Substitutions in a minibinder against an ECF sigma factor

The target was an RNA polymerase sigma-70 factor of the ECF subfamily, from Micromonosporaceae.

Target sequence: MPAQARIELTREQLAEFAAFYEGDFTPLVGLLIRSGASRDEAQDVAQEAMQVTLTNWPGVQSPKAFVRTVALRTLRRSWRVTQRDISAGKRVAQDAMTAAFDANEDIEEAIRMLRMLPEAQRVAFALHHDGYGHAEIAEITGQHRDTVRSNLRHARQKLLRMLNPDSTRKEANHGP

Starting binder sequence: MVERLVAAETDEEFREIAREAPSALELYREFRAYAERSGDPELEEKAERFREVFLDHFLDFIGV

Structure prediction before any mutation:
């Protein structure tokens, strides 16, 4: 009977995971939002990724990297199911999936700018912002290291252009 | 606060001014518009430098 197999962790291991969860859940949600998730989507994916991490806790050596790998994989799978595309230069007209944040106008604008980036560039940039190096980003995302370097460069260039005075072109009513 | 950006000479000064602003993005837009209206090449060059510094600082504020 494998009824007890689901409860394999010691009290100490559970306490270690709880501390990790408490310290990393909010940063993980932030990463997912910066990667293109809506607020609700980011919380759901983060929760799922934390559950997978708990299940694997005894074998996890780099919990922060592990949970981010799981979360980004889960997010990409979710996007394939919905056939969503948040590629460069386009805004997807599915507002419910890209719901605006109400807390701060700067935050809302930053999220909009990030969503103008191609997915691979946005994800690499989000991880780099969290302090991950190119090798770590490559490992987490499955991108080649040279591709990570290129994606980061292109992301920065595009974000700098969006801060240009010509950013008012975003208000121009001419479809893609 | 635009006056402080006009007087600023270092990246550290730019970051401090942006950190103190109620909206760093609105401050940047205001400064950029001011520099463009002035026609002063030195101000336009400074606005360009602030744009690069602002991008690094701006993303520090999106900690959602």
């Amino acid at each position: 009977m494998p009824a007890q197999a689901r409860i394999e962790l010691t009290r100490e291991q559970l306490a270690e995971f709880a501390a990790f969860y408490e310290g990393d859940f909010t940063p993980l949600v932030g990463l997912l939002i910066r990667s293109g998730a809506s607020r609700d989507e980011a919380q759901d994916v983060a929760q799922e990724a934390m559950q997978v991490t708990l299940t694997n806790w005894p074998g996890v050596q780099s919990p922060k990297a592990f949970v981010r790998t799981v979360a980004l994989r889960t997010l990409r799978r979710s996007w394939r199911v919905t056939q969503r595309d948040i590629s460069a230069g386009k805004r997807v007209a599915q507002d419910a999936m890209t719901a605006a944040f109400d807390a701060n106008e700067d935050i809302e604008e930053a999220i909009r700018m990030l969503r103008m980036l191609p997915e691979a560039q946005r994800v690499a940039f989000a991880l780099h912002h969290d302090g991950y190096g190119h090798a770590e980003i490559a490992e987490i995302t499955g991108q080649h290291r040279d591709t990570v370097r290129s994606n980061l460069r292109h992301a920065r260039q595009k974000l700098l252009r969006m801060l240009n005075p010509d950013s008012t072109r975003k208000e121009a009513n001419h479809g893609p | 606060m635009v006056e402080r950006l006009v007087a600023a000479e270092t990246d550290e000064e730019f970051r401090e001014i942006a950190r103190e602003a109620p909206s760093a993005l609105e401050l940047y837009r205001e400064f950029r518009a001011y520099a463009e209206r002035s026609g002063d090449p030195e101000l336009e060059e400074k606005a360009e430098r602030f744009r690069e510094v602002f991008l690094d600082h701006f993303l520090d504020f999106i900690g959602v």

All structures here were predicted by computer, and each outcome was calculated from the modelled interface rather than measured.

1. The first step, Leu59Ile/Phe61Leu in the binder's fourth helix, greatly increased predicted affinity. Leu59 had packed against the target's Phe125; Ile59 lost a backbone hydrogen bond to target His129 but lay against Leu114, Phe125 and His129 together. Where Phe61 had only grazed target Ile107, Leu61 settled against it and Asp106. Elsewhere, binder Arg29 traded its salt bridge with target Glu109 for contacts with Met162, Leu163 and Pro165. Better nonpolar packing probably contributed, and this variant became the parent sequence.

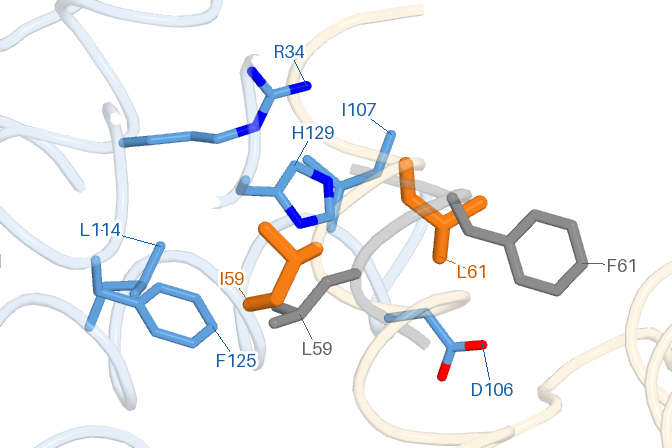
Leu59Ile/Phe61Leu, with old side chains gray, new ones orange, and target residues including Ile107, Leu114, Phe125 and His129 blue. Dashes in these pictures mark polar contacts in a single prediction; the text counts only contacts that most of the models share.

2. With Leu25Val, in the third helix, the binder was predicted to bind more weakly. Leu25 had rested on target Glu109 and hydrogen-bonded through its backbone to target Asp106. Valine kept neither interaction, perhaps because it is shorter and branches close to the backbone. The parent sequence was retained.

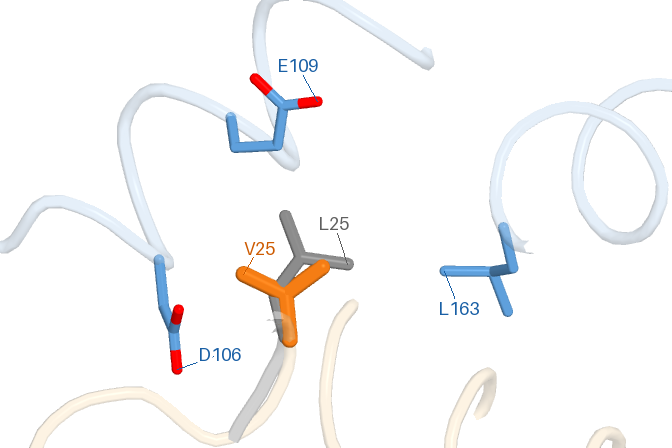
Leu25Val beside target Asp106, Glu109 and Leu163.

3. Predicted affinity fell sharply with Leu55Lys/Ile62Leu. In the parent sequence, these fourth-helix residues covered separate patches of the target: Leu55 lay on Leu159 and Leu160, and Ile62 on Ile33, Arg34, Ala110 and Ile111. The variant could not be placed reliably on the target. A charge among leucines would plausibly be costly, but the reshaped side chain at 62 may also have mattered.

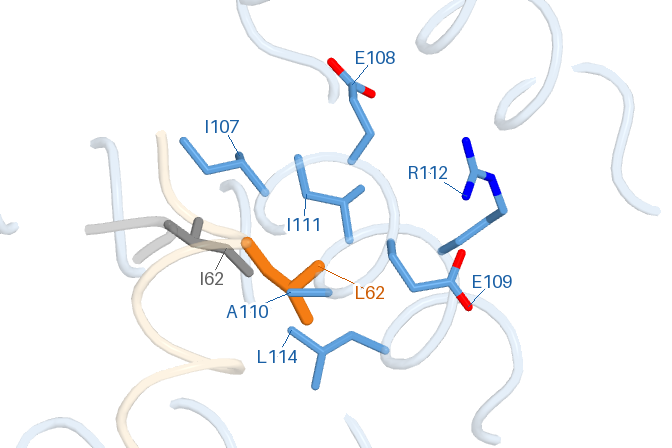
Ile62Leu, with the variant overlaid on the parent's pose, near target Ile107, Ala110, Ile111 and Leu114.

4. Leu55Met/Ile59His brought a large decrease in predicted affinity. No trustworthy binding arrangement emerged, so only the old contacts offered clues. Methionine is more flexible than the leucine that had met target Leu159 and Leu160, while histidine is more polar than the isoleucine that had met target Leu114 and Phe125. Either could have spoiled the fit.

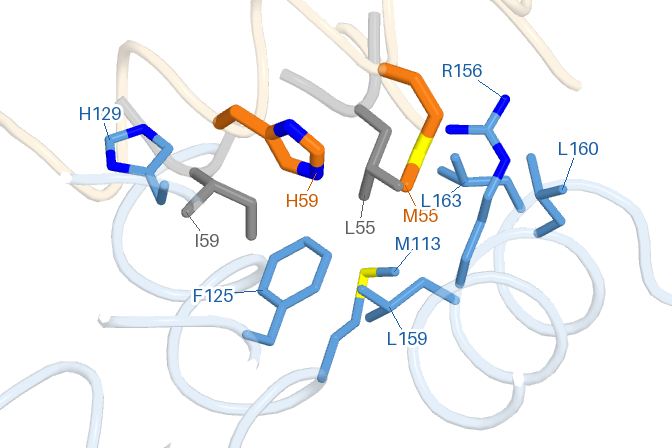
Leu55Met/Ile59His with target Phe125, His129, Leu159 and Leu160.

5. The Phe58Leu variant was predicted to bind more tightly. On the fourth helix, the phenylalanine ring had touched target Ala110 and Leu163, whereas leucine leaned on Asp106, and binder Arg51 now reached target Leu163. A smaller nonpolar side chain may have let the helix sit more comfortably, although the contacts gave no clear explanation. Leu58 was carried into the new parent sequence.

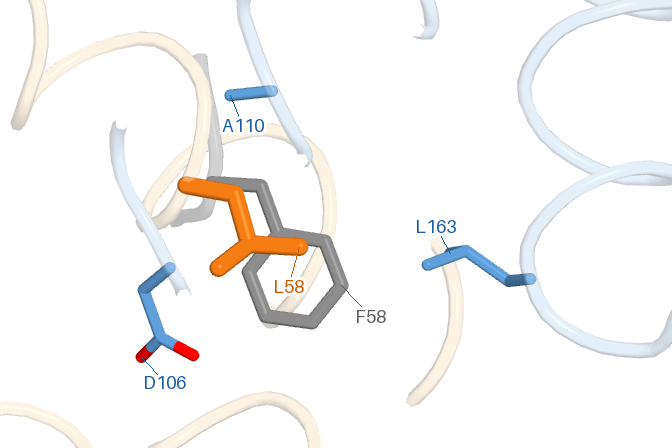
Phe58Leu among target Asp106, Ala110 and Leu163.

6. Asp60Leu/Ile62Ser lowered predicted affinity steeply. Binder Asp60 had hydrogen-bonded to target His129, which leucine could only rest against. Ser62 made just glancing contact with the target patch of Ile33, Arg34, Ala110 and Ile111 that isoleucine had filled, and binder Leu61 lost its hold on target Ile107. Poorer packing and the missing hydrogen bond were both plausible causes.

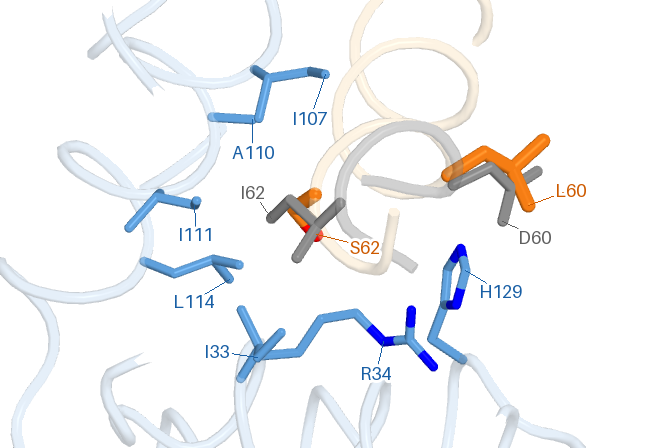
Asp60Leu/Ile62Ser with target Ile33, Arg34, Ala110, Ile111 and His129.

7. After Leu55Lys/Leu58Tyr, predicted binding was far weaker. Binder Leu55 had contacted target Leu159 and Leu160, and Leu58 the target's Asp106, but the variant's position on the target was uncertain. Lysine at 55 again accompanied a large loss, consistent with a need for nonpolar packing there, though the bulky tyrosine could also have been responsible.

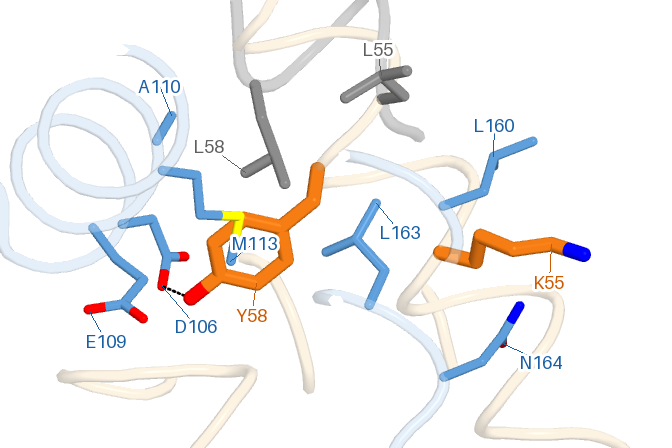
Leu55Lys/Leu58Tyr near target Asp106, Ala110, Leu160 and Leu163.

8. Asp56Asn/Ile59Lys greatly decreased predicted affinity. Binder Asp56 had only brushed target His129, whereas Ile59 had nestled among target Arg34, Leu114, Phe125 and His129, with a backbone hydrogen bond to Arg34. The variant yielded no dependable complex. A positive charge in that largely nonpolar site, beside an arginine, seemed a likely problem, but it was not tested alone.

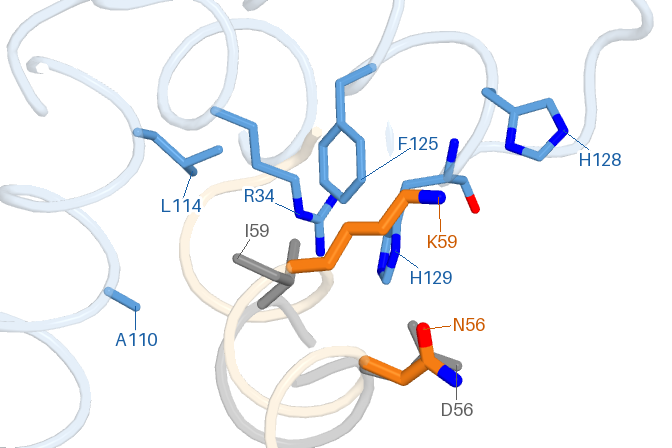
Asp56Asn/Ile59Lys, superimposed on the parent's pose, with target Arg34, Leu114, Phe125 and His129.

9. Arg51Glu/Asp56His left predicted affinity essentially unchanged. Arg51, on the fourth helix, had packed against target Leu160 and Leu163 and hydrogen-bonded to the Leu160 backbone. Glutamate stayed against Leu160 and bonded to target Asn164 instead, while His56 gained packing and a hydrogen bond with target His129. Gains may have balanced losses, and neither substitution was kept.

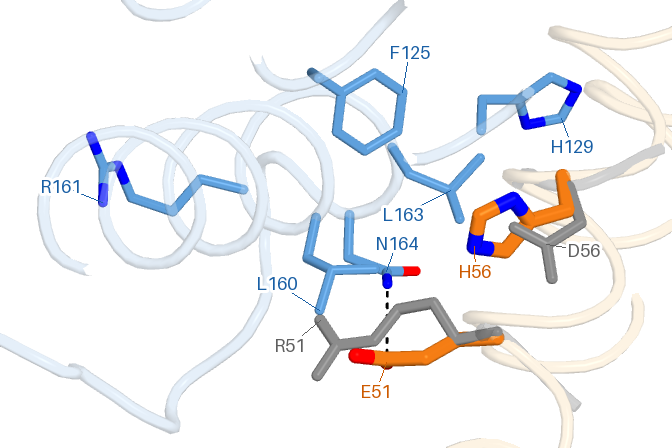
Arg51Glu/Asp56His alongside target His129, Leu160, Leu163 and Asn164.

10. The binder carrying Arg51Gly/Leu61Val was predicted to bind much more weakly. Glycine gave up the arginine's hydrogen bond and scarcely reached target Leu160 and Leu163. Val61 still met target Ile107 but no longer Asp106. Both substitutions removed contact surface, and glycine may also have destabilized the helix.

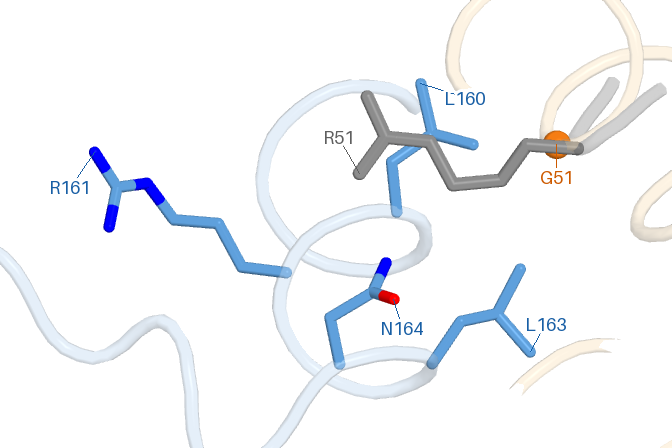
Arg51Gly opposite target Leu160, Arg161, Leu163 and Asn164.

11. Predicted affinity held steady with Ser23Asn/Arg32Asn. The binder's loop residue Ser23 had hydrogen-bonded to target Asp106, and Arg32, in the third helix, had lain against target Asn164; both asparagines only skimmed the target. Binder Arg51 also lost its hydrogen bond, but new contacts from binder Tyr28 and Phe54 to target Leu163 may have compensated. The parent sequence stood.

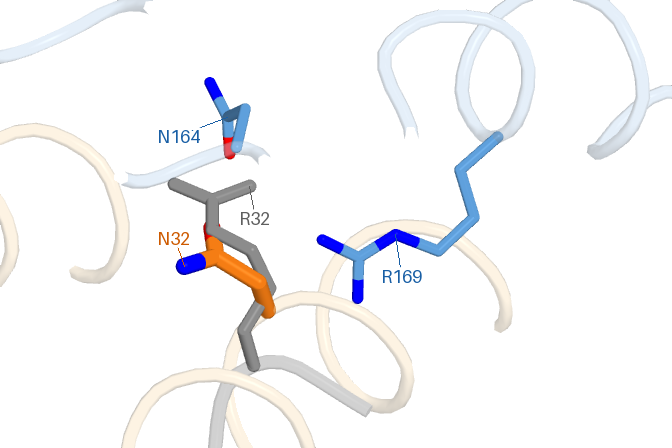
Arg32Asn near target Asn164 and Arg169.

12. Arg29Ile/Arg32Lys, both in the third helix, decreased predicted affinity. Arg29 had been loosely touching target Glu109, Met162, Leu163 and Pro165, and isoleucine found no consistent partner. Lys32 hydrogen-bonded to target Asn164 in place of the arginine's packing, while binder Ile59 lost its backbone bond to target Arg34. A long, positive side chain near Glu109 may have been worth more than its light contacts suggested.

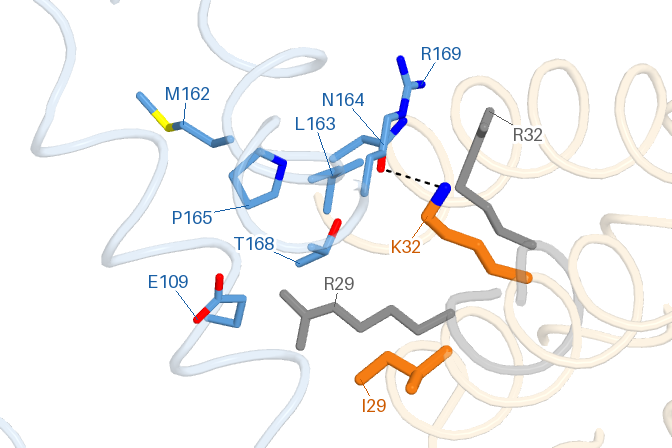
Arg29Ile/Arg32Lys with target Glu109, Leu163, Asn164 and Pro165.

13. Ile59Tyr/Gly63His produced a large drop in predicted affinity. Tyrosine met the same target residues as isoleucine, namely Arg34, Leu114, Phe125 and His129, but the backbone hydrogen bond to Arg34 disappeared. Binder Gly63 had lightly touched target Thr26 and Gly30, whereas histidine grazed Arg34. The larger side chains may have crowded the end of the fourth helix; a similar set of neighbours need not mean an equally good fit.

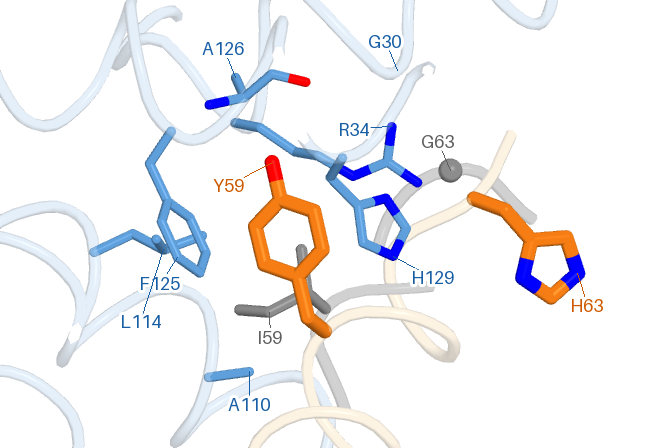
Ile59Tyr/Gly63His among target Gly30, Arg34, Leu114, Phe125 and His129.

14. With Ser23Lys, the binder was predicted to bind about as tightly as before. The serine's hydrogen bond to target Asp106 gave way to a salt bridge with neighbouring Glu105. Together with step 11, this suggested that the loop position tolerated several polar residues beside this acidic stretch. Lysine was not carried forward.

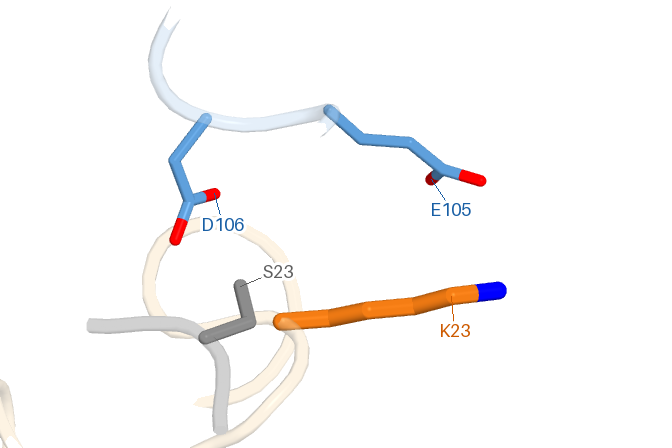
Ser23Lys beside target Glu105 and Asp106.

15. For Arg51Leu/Leu61Arg, predicted affinity decreased heavily. Leu51 preserved the packing against target Leu160 and Leu163 but could not supply the arginine's hydrogen bond. Arg61 formed a salt bridge with target Asp106 and abandoned Ile107, while binder Arg29 paired with target Glu109. The new charge pairs apparently did not make up for the lost interactions.

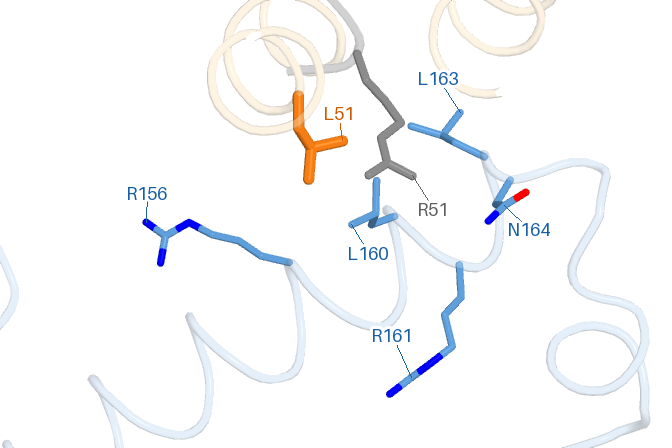
Arg51Leu facing target Arg156, Leu160, Leu163 and Asn164.

16. Leu61Phe, which restored the starting residue, weakened predicted binding. Leucine had packed against both Asp106 and Ile107 of the target, and the ring kept only Ile107. This step isolated one substitution from step 1 and showed that leucine was preferred in the current parent sequence, probably because its shape suited this surface better than a flat ring.

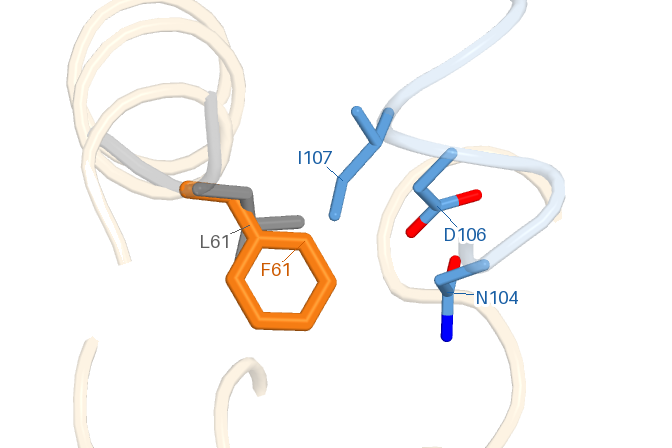
Leu61Phe next to target Asn104, Asp106 and Ile107.

17. The Arg51Tyr/Glu52Trp variant was predicted to bind far more weakly. Tyr51 still lay on target Leu160 and Leu163, with its hydrogen bond going to the backbone of Leu159 rather than Leu160. Trp52 covered target Arg156 and Leu160 but lacked the glutamate's salt bridge to Arg156. Binder Leu55 also lost its packing with target Leu159 and Leu160, suggesting that the bulky rings had displaced it.

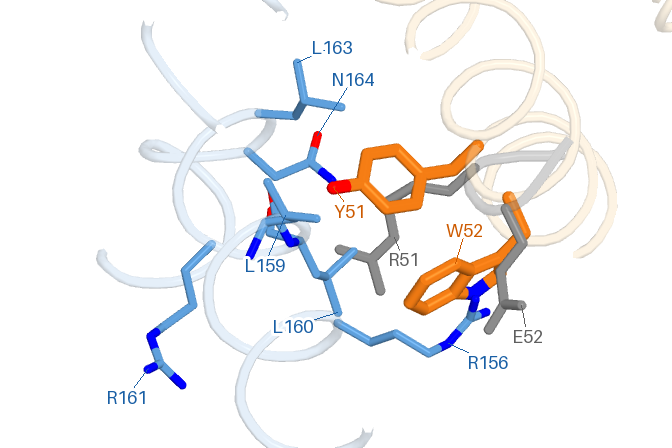
Arg51Tyr/Glu52Trp with target Arg156, Leu159, Leu160 and Leu163.

18. Arg51Gln made no appreciable difference to predicted affinity. Like glutamate in step 9, glutamine remained against target Leu160 and hydrogen-bonded to Asn164 instead of the Leu160 backbone. Binder position 51 therefore seemed not to require a positive charge, provided a flexible side chain could both pack and hydrogen-bond. The parent sequence kept arginine.

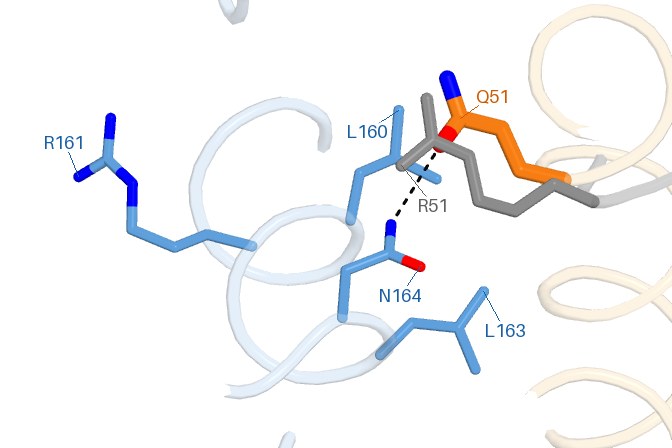
Arg51Gln near target Leu160, Leu163 and Asn164.

19. Predicted affinity increased with Phe54Val/Val64Gln, and both substitutions were kept. Phe54, in the fourth helix, had lacked any stable target contact in the parent sequence, and valine only brushed target Leu163. At the binder's tail, neither Val64 nor Gln64 engaged the target consistently. The contacts did not explain the gain.

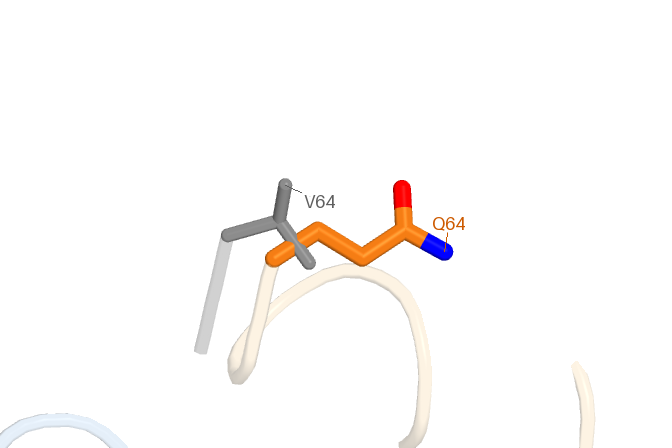
Val64Gln, with no target residue near enough to be drawn.

The variant from step 19 was the best overall. It carried Phe54Val/Leu58 in place of the starting aromatic pair at 54 and 58, along with Leu59Ile/Phe61Leu/Val64Gln. Its interface was modelled with confidence, and it was predicted to bind far more tightly than the starting binder.

Final binder sequence: MVERLVAAETDEEFREIAREAPSALELYREFRAYAERSGDPELEEKAERFREVVLDHLIDLIGQ

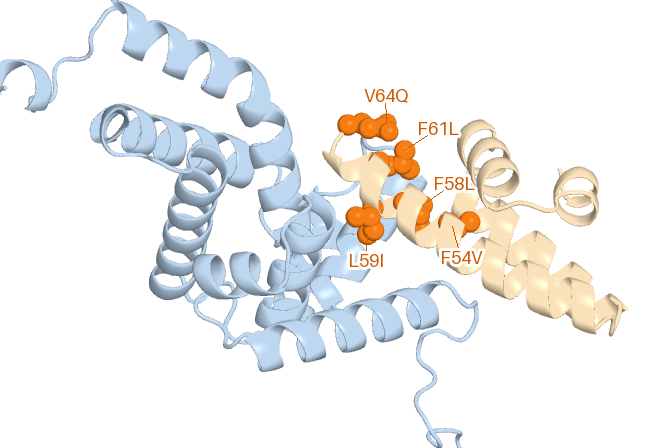
The final complex, with the target pale blue, the binder pale orange, and side chains that differ from the start as orange spheres.

For this target, the predictions favored a fourth helix presenting medium-sized aliphatic side chains: Leu55 against target Leu159 and Leu160, Ile59 against target Leu114, Phe125 and His129, and Ile62 against target Ile33, Arg34, Ala110 and Ile111. The evidence for those positions came from paired substitutions. Single substitutions supported leucine over phenylalanine at binder positions 58 and 61, beside target Asp106 and Ile107, and leucine over valine at 25, beside target Glu109.

Around this core, the favored design placed polar partners: binder Glu52 and Asp56 paired with target Arg156, Asp60 with target His129, and Ser23 and the Ala24 backbone with target Asp106. Binder Tyr28, Arg29 and Arg32 covered the target from Leu163 to Pro165. Binder position 51 accepted long, flexible polar residues, and position 23 was similarly tolerant. The predictions disfavored variants that put charged or small polar residues into the aliphatic core, crowded it with rings, or removed the side chain at 51, and an extra salt bridge did not by itself raise predicted affinity.